The target is 5-formyltetrahydrofolate cyclo-ligase from an unclassified Dorea.

Target sequence: MKNLETKKEIRKRILKIRRSFDESLSAEWTRSIEEKIFAHPYFQEADHLCIYMSYNGEVGTDGIIRRATASGKRVWIPRVDGKDMEFYELRNRQELVRSSYGILEPPKGSQLLDMQSFQNCLMIIPGVAFDRQKNRIGYGGGYYDRYLSDKRELHTIAAAFEFQVLEKLPVEETDIRPDVLITEKNSY

Starting minibinder: MSVVMRYLEEILDDIQYGMDQVPTIMKYEGRNMSEEGRRKLMQLLGTLAEMRDIVREIMAAEA

Folding the sequences together gives this model.
Amino acid sequence: MKNLETKKEIRKRILKIRRSFDESLSAEWTRSIEEKIFAHPYFQEADHLCIYMSYNGEVGTDGIIRRATASGKRVWIPRVDGKDMEFYELRNRQELVRSSYGILEPPKGSQLLDMQSFQNCLMIIPGVAFDRQKNRIGYGGGYYDRYLSDKRELHTIAAAFEFQVLEKLPVEETDIRPDVLITEKNSY
Amino acid sequence: MSVVMRYLEEILDDIQYGMDQVPTIMKYEGRNMSEEGRRKLMQLLGTLAEMRDIVREIMAAEA
């Protein structure tokens, strides 16, 4: 009988590895991931980019946001209001508000994304762990899984470091799988 | 590795995992928290960092 590593155990193990790398190395990996994203048809063709604000050792997203804005794409940043995550427009970075607890957010009154009103949408999603079949373990709150459960005209790219890609993950039927997983070494 | 160091490494891992949870809570639930709750959560992060430093000091003394 081999081990049956749980999602929690995987999160703990992978987050330990993620915090072990210095910023210069993760920045180098982030630049490689950026290049692959910029070359991908989903990014090139998107008129709308939904993207997380990176924190705590995630693949950095500032460069992707800057490229999207410079190319005329509309950018949408997530925020949790109540139980569910929604996306709000970021028209320019000067509009970002730093909360009292240090999180950059779109200002109050920012336009809520209505996915039914827009086409050519790409979402860049984070995660803690992935496998080569693009199964995904998030941070445990189910926010992306719930948000994406009823979206049909949305392309998804997960951005991750290669060390986050395992052979096989435990999965549930409600777990989402991104369309593409991009690391500094591979596109899956 | 000594038994003491193995236990201390386990304690350190738990502390650091807890420290990772604080920014995740802030990002996903910060708007749902009271102002006092957010202030206490930031205080908790500081306390965990102090505990981490103590564990590291013990590990250095016993190396």
């Amino acid at each position: 009988m081999k081990n049956l590593e749980t999602k929690k155990e995987i999160r703990k193990r992978i987050l330990k590895i993620r915090r072990s790398f210095d910023e210069s190395l993760s920045a180098e990996w982030t630049r490689s991931i950026e290049e692959k994203i910029f070359a991908h048809p989903y990014f090139q063709e998107a008129d709308h980019l939904c993207i997380y604000m990176s924190y705590n050792g995630e693949v950095g997203t500032d460069g992707i946001i800057r490229r999207a804005t410079a190319s005329g794409k509309r950018v949408w940043i997530p925020r949790v209001d109540g139980k569910d995550m929604e996306f709000y427009e970021l028209r320019n970075r000067q509009e970002l508000v730093r909360s009292s607890y240090g999180i950059l957010e779109p200002p109050k009154g920012s336009q809520l994304l209505d996915m039914q009103s827009f086409q050519n949408c790409l979402m860049i999603i984070p995660g803690v762990a992935f496998d080569r079949q693009k199964n995904r373990i998030g941070y445990g709150g189910g926010y992306y899984d719930r948000y994406l459960s009823d979206k049909r005209e949305l392309h998804t790219i997960a951005a991750a470091f290669e060390f986050q890609v395992l052979e096989k993950l435990p999965v549930e039927e409600t777990d989402i799988r991104p369309d593409v997983l991009i690391t500094e070494k591979n596109s899956y | 590795m000594s038994v003491v160091m193995r236990y201390l490494e386990e304690i350190l891992d738990d502390i650091q995992y807890g420290m990772d949870q604080v920014p995740t809570i802030m990002k996903y639930e910060g708007r749902n928290m009271s102002e006092e709750g957010r202030r206490k959560l930031m205080q908790l992060l500081g306390t965990l960092a102090e505990m981490r430093d103590i564990v590291r000091e013990i590990m250095a003394a016993e190396a």

Every structure and every change in binding here comes from computation rather than measurement.

Problem: True or false: P23->K is predicted to cost the binder some of its binding to the target.

Solution: False; it gains predicted binding and becomes the reference, the design that new mutations build on. P23, in the binder's first helix, rests against target Y55. Lysine keeps that contact and also packs against and hydrogen-bonds to target N56. Elsewhere, binder K27 gains a salt bridge to target E58, binder Y28 meets target Y139, and binder R31 forms a backbone hydrogen bond with target Y101, while binder T24 loses its bond to target Y55. The longer reach probably helps, as may removing a proline from a helix.

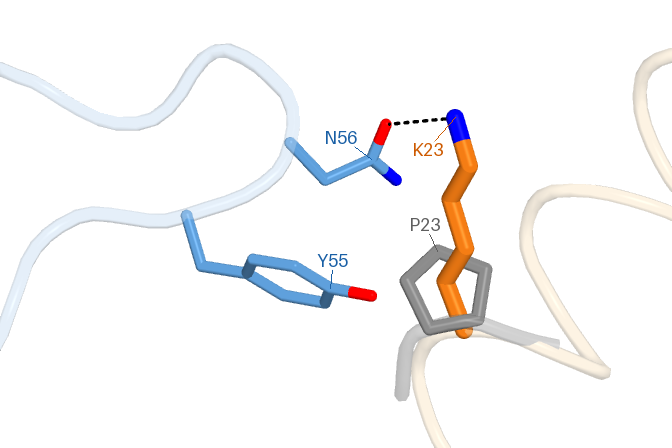
P23->K beside target Y55 and N56, with the old side chain gray, the new one orange and target residues blue. Dashes in these pictures mark polar contacts in a single prediction; a bond that most other predictions lack is treated as absent in the text.

Problem: What is the computed verdict on D13->W?

Solution: Highly detrimental, so the reference stands. In the first helix, D13 lies against target K16 and forms a salt bridge with it. With tryptophan, the binder can no longer be placed on the target with confidence. Lost charge pairing, added bulk or both may be responsible.

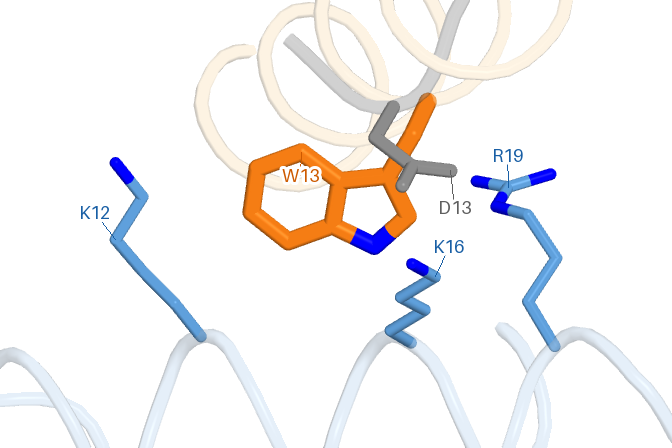
D13->W with target K12, K16 and R19.

Problem: Does the G30->I + R38->M variant weaken or strengthen the modelled association with the target?

Solution: It weakens it greatly and is discarded. G30 in the first helix only grazes target Y101, while R38 in the second packs against that ring. The variant has no reliable bound arrangement to inspect. A branched isoleucine might crowd the space glycine leaves, or methionine might replace arginine poorly, but the two effects cannot be separated.

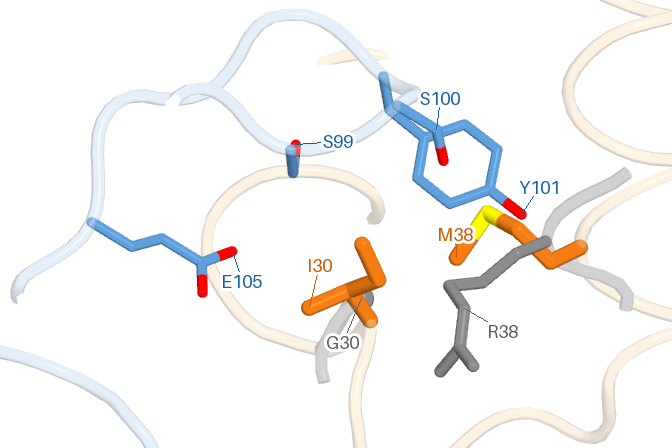
G30->I + R38->M near target S99, S100, Y101 and E105.

Problem: Could you say whether, after Q16->E, the binder is expected to attach better than before?

Solution: No, about as before, and Q16 stays. This first-helix glutamine packs against target R19. Glutamate preserves the packing and adds a salt bridge. Binder D20 already pairs with that arginine, which may leave little for a second acid to contribute.

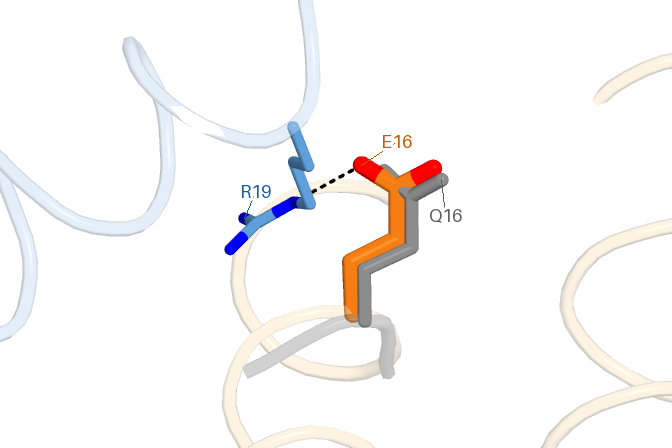
Q16->E next to target R19.

Problem: Would K23->S be a predicted gain or loss for binding?

Solution: A loss, so lysine remains. Serine still touches target Y55 and N56 but lacks the hydrogen bond to N56, and binder Y28 loses contact with target V80. Both proline and serine fare worse than lysine, suggesting that its long, polar side chain offers more than simply the absence of proline.

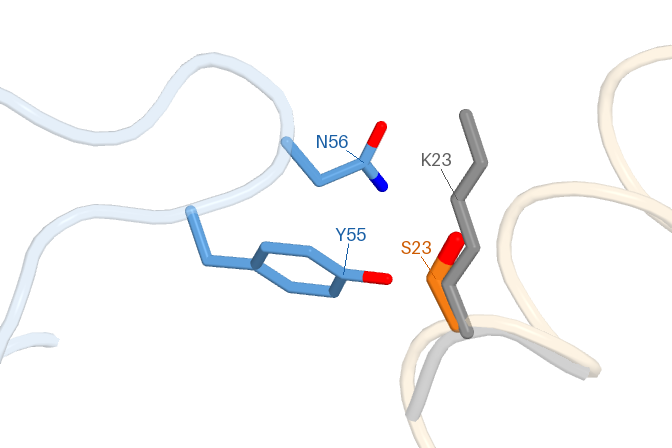
K23->S beside target Y55 and N56.

Problem: True or false: D14->G would cost the binder some of its computed binding.

Solution: True, predicted binding drops, and D14 is kept. This first-helix aspartate forms a salt bridge with target K12, whereas glycine makes no lasting contact. The missing charge pair is a likely cause, and glycine's flexibility may also loosen the helix.

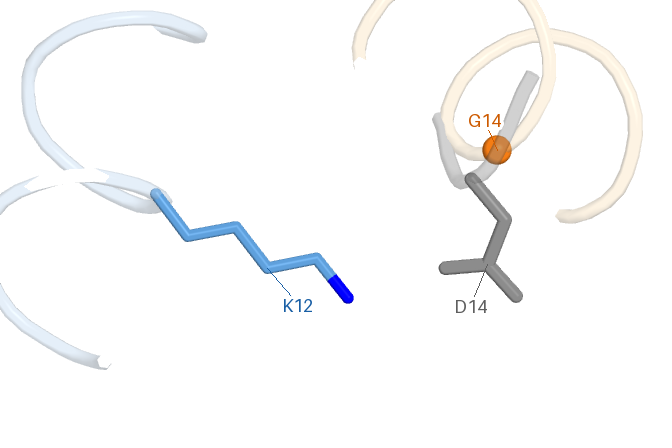
D14->G opposite target K12.

Problem: How do the predictions judge Q16->H + N32->S?

Solution: Neutral, and neither mutation is adopted. Histidine lies against target R19 just as glutamine does. At the end of the first helix, N32 packs on target G82 and hydrogen-bonds to its backbone, while the shorter serine scarcely reaches it. That bond appears dispensable, unless histidine is compensating for its loss.

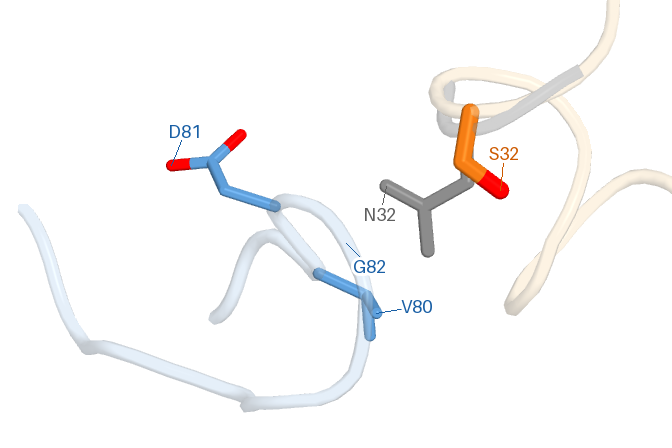
N32->S near target V80, D81 and G82.

Problem: Does K27->Y weaken or strengthen the predicted association?

Solution: It strengthens it, and this variant is now the reference. K27, in the first helix, hydrogen-bonds to the backbone of target M53, packs on target Y55 and pairs with target E58. Tyrosine gives up the salt bridge, keeps the other interactions and adds contact with target I103. Its broad ring may fill this partly nonpolar site better than lysine while still offering a hydrogen-bond donor.

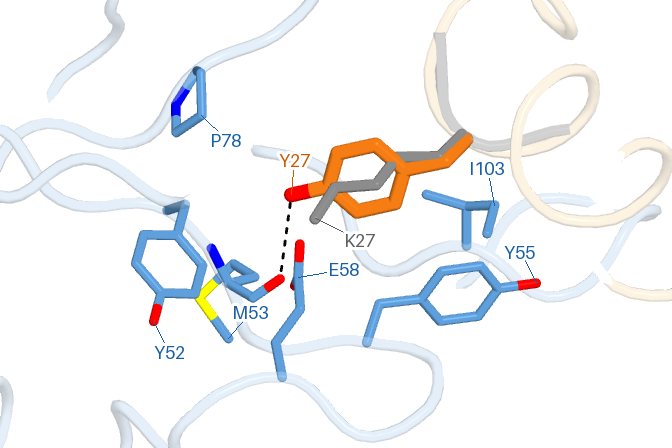
K27->Y among target Y52, M53, Y55, E58, P78 and I103.

Problem: After E29->Q, is the binder modelled as attaching better than before?

Solution: No, much the same, so E29 stays. Both side chains hydrogen-bond from the first helix to target Y143. An amide can accept a bond from a tyrosine hydroxyl as a carboxylate can, so the negative charge seems unnecessary.

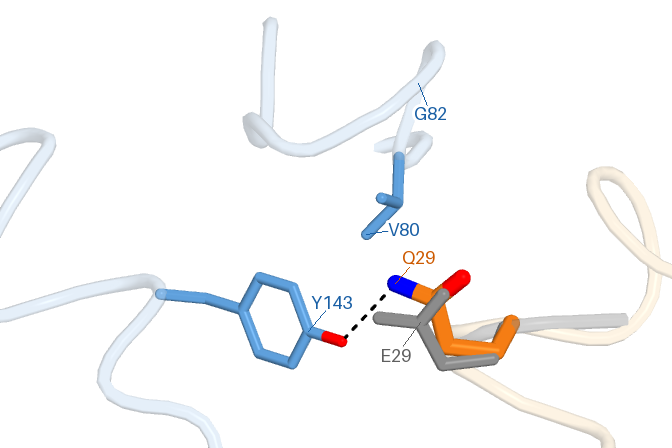
E29->Q with target V80, G82 and Y143.

Problem: Would R31->S count as a gain or a loss in computed binding?

Solution: A loss, and arginine is retained. Near the end of the first helix, R31 forms salt bridges with target D81 and E105 and packs against target R79 despite their like charges. Serine keeps the backbone hydrogen bond to target Y101 and adds a bond to the backbone of target V80, but loses the packing and both bridges. Those apparently outweigh any repulsion from R79.

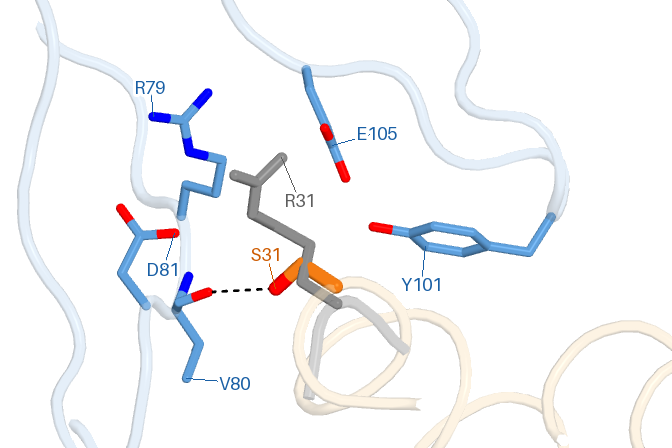
R31->S among target R79, V80, D81, Y101 and E105.

Problem: True or false: N32->F is expected to take away some binding.

Solution: True, predicted binding is lost, and the reference keeps N32. Phenylalanine spreads across target V80, D81 and G82 but cannot make asparagine's hydrogen bond to the G82 backbone. Serine also lacks that bond and is tolerated alongside Q16->H, so the likelier trouble is a bulky, nonpolar ring against exposed backbone and an acidic side chain.

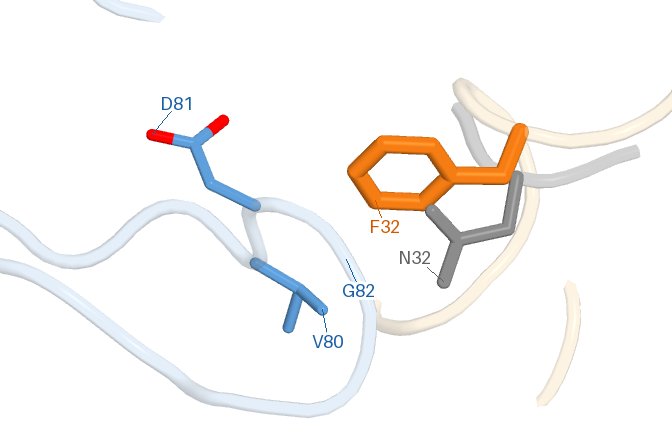
N32->F against target V80, D81 and G82.

Problem: What is the predicted verdict on T24->Y?

Solution: Neutral, so threonine stays. T24 packs from the first helix against target Y139. Tyrosine keeps this contact, leans on target N56 and hydrogen-bonds to both N56 and target R18, while binder K23 gains a backbone bond with target Y55. The contacts do not explain why these additions bring no benefit.

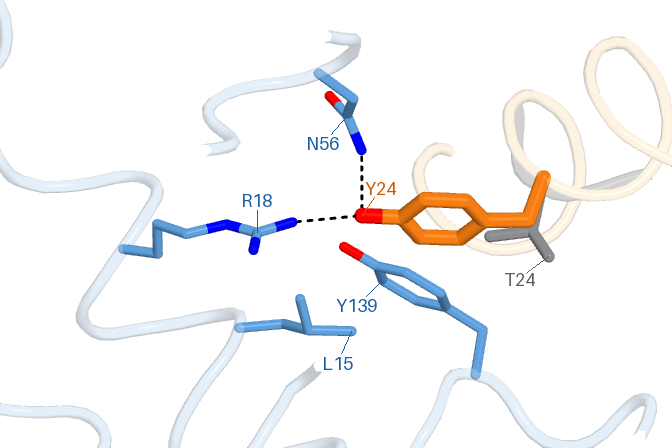
T24->Y with target L15, R18, N56 and Y139.

Problem: Does the Y17->F variant weaken or strengthen the computed association?

Solution: It does neither, and Y17 is kept. Either ring packs from the first helix against target K12. Lysine's hydrocarbon stem is a suitable surface for an aromatic group, and the tyrosine hydroxyl seems to add little.

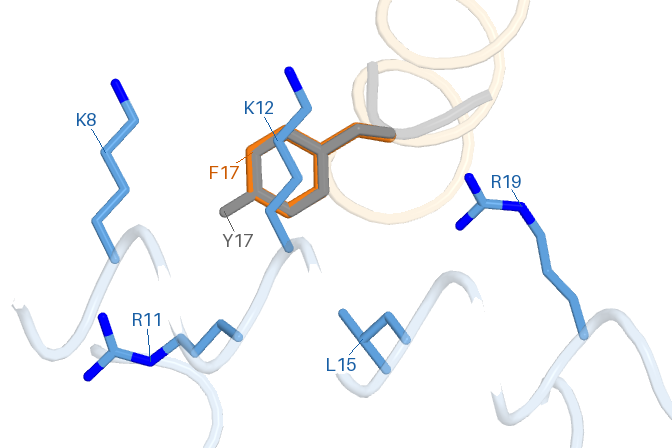
Y17->F near target K8, R11, K12, L15 and R19.

Problem: Could you say whether Y27->R is predicted to make the binder attach better?

Solution: No, it attaches about as before in the model, and tyrosine remains. Arginine keeps the bond to the target M53 backbone and the packing on target Y55, trading contact with target I103 for a salt bridge to target E58. These are the interactions lysine makes, so the contacts alone do not explain why arginine matches tyrosine when lysine falls short. Perhaps a broad, flat group matters more than reaching I103.

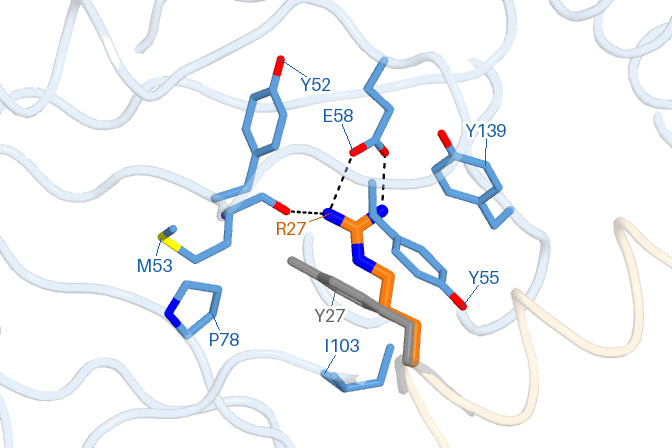
Y27->R among target Y52, M53, Y55, E58, P78, I103 and Y139.

Problem: Would Y7->R + Q16->E be a gain or a loss for modelled binding?

Solution: A gain, and both mutations enter the reference. Position 7, early in the first helix, has no persistent target contact as either tyrosine or arginine. E16 adds a salt bridge to its packing on target R19. Elsewhere, binder E29 now packs against target Y143, and binder N32 gains a hydrogen bond to the backbone of target V80. Q16->E alone is neutral on an earlier reference and Y7->R is never tried alone, so neither can take the credit, and the cause remains uncertain.

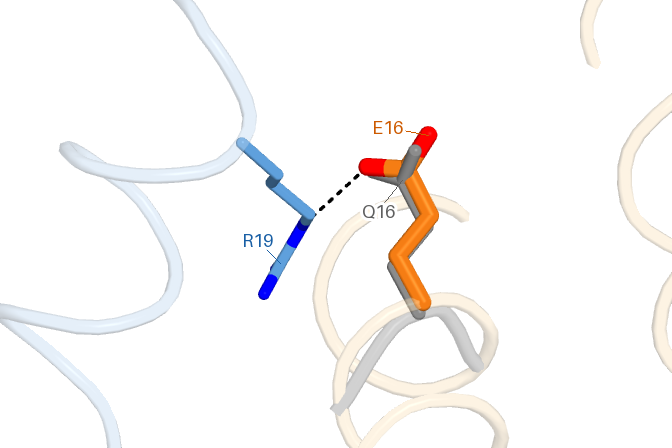
Q16->E beside target R19.

The best design overall carries Y7->R + Q16->E + P23->K + K27->Y. It is predicted to bind far better than the starting minibinder, with a confidently modelled interface.

Final sequence: MSVVMRRLEEILDDIEYGMDQVKTIMYYEGRNMSEEGRRKLMQLLGTLAEMRDIVREIMAAEA

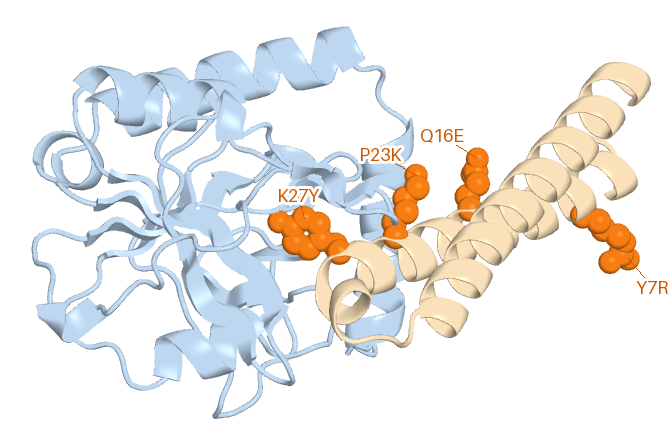
The whole final complex, with the target pale blue, the binder pale orange and side chains that differ from the start shown as orange spheres.

The predictions favor a binder whose first helix carries most of the interface, beginning with acids that face the target's basic residues. Binder D13, D14 and D20 pair with target K16, K12 and R19, respectively, although D20 is not varied in any round. Position 16 accepts glutamine or glutamate, and position 17 takes either tyrosine or phenylalanine.

Further along the binder, the predictions favor lysine at 23 to reach target N56, and tyrosine or arginine at 27 to lie on target Y55 and bond to the target M53 backbone. Threonine suffices at 24, and either glutamate or glutamine at 29 can bond to target Y143. Position 31 favors arginine, bridging target D81 and E105, and position 32 a small polar side chain. Binder Y28 packs against target V80, Y139 and Y143, while binder M26, R38 and M42 surround target Y101, though none of these four is tested alone.

The changes to avoid, on these predictions, are tryptophan at 13, glycine at 14, proline or serine at 23, serine at 31, phenylalanine at 32, and G30->I + R38->M together. Extra contacts alone do not assure better predicted binding, and the safer course is to preserve the charge pairs at 13, 14 and 31 while matching each side chain's size and polarity to the surface it faces.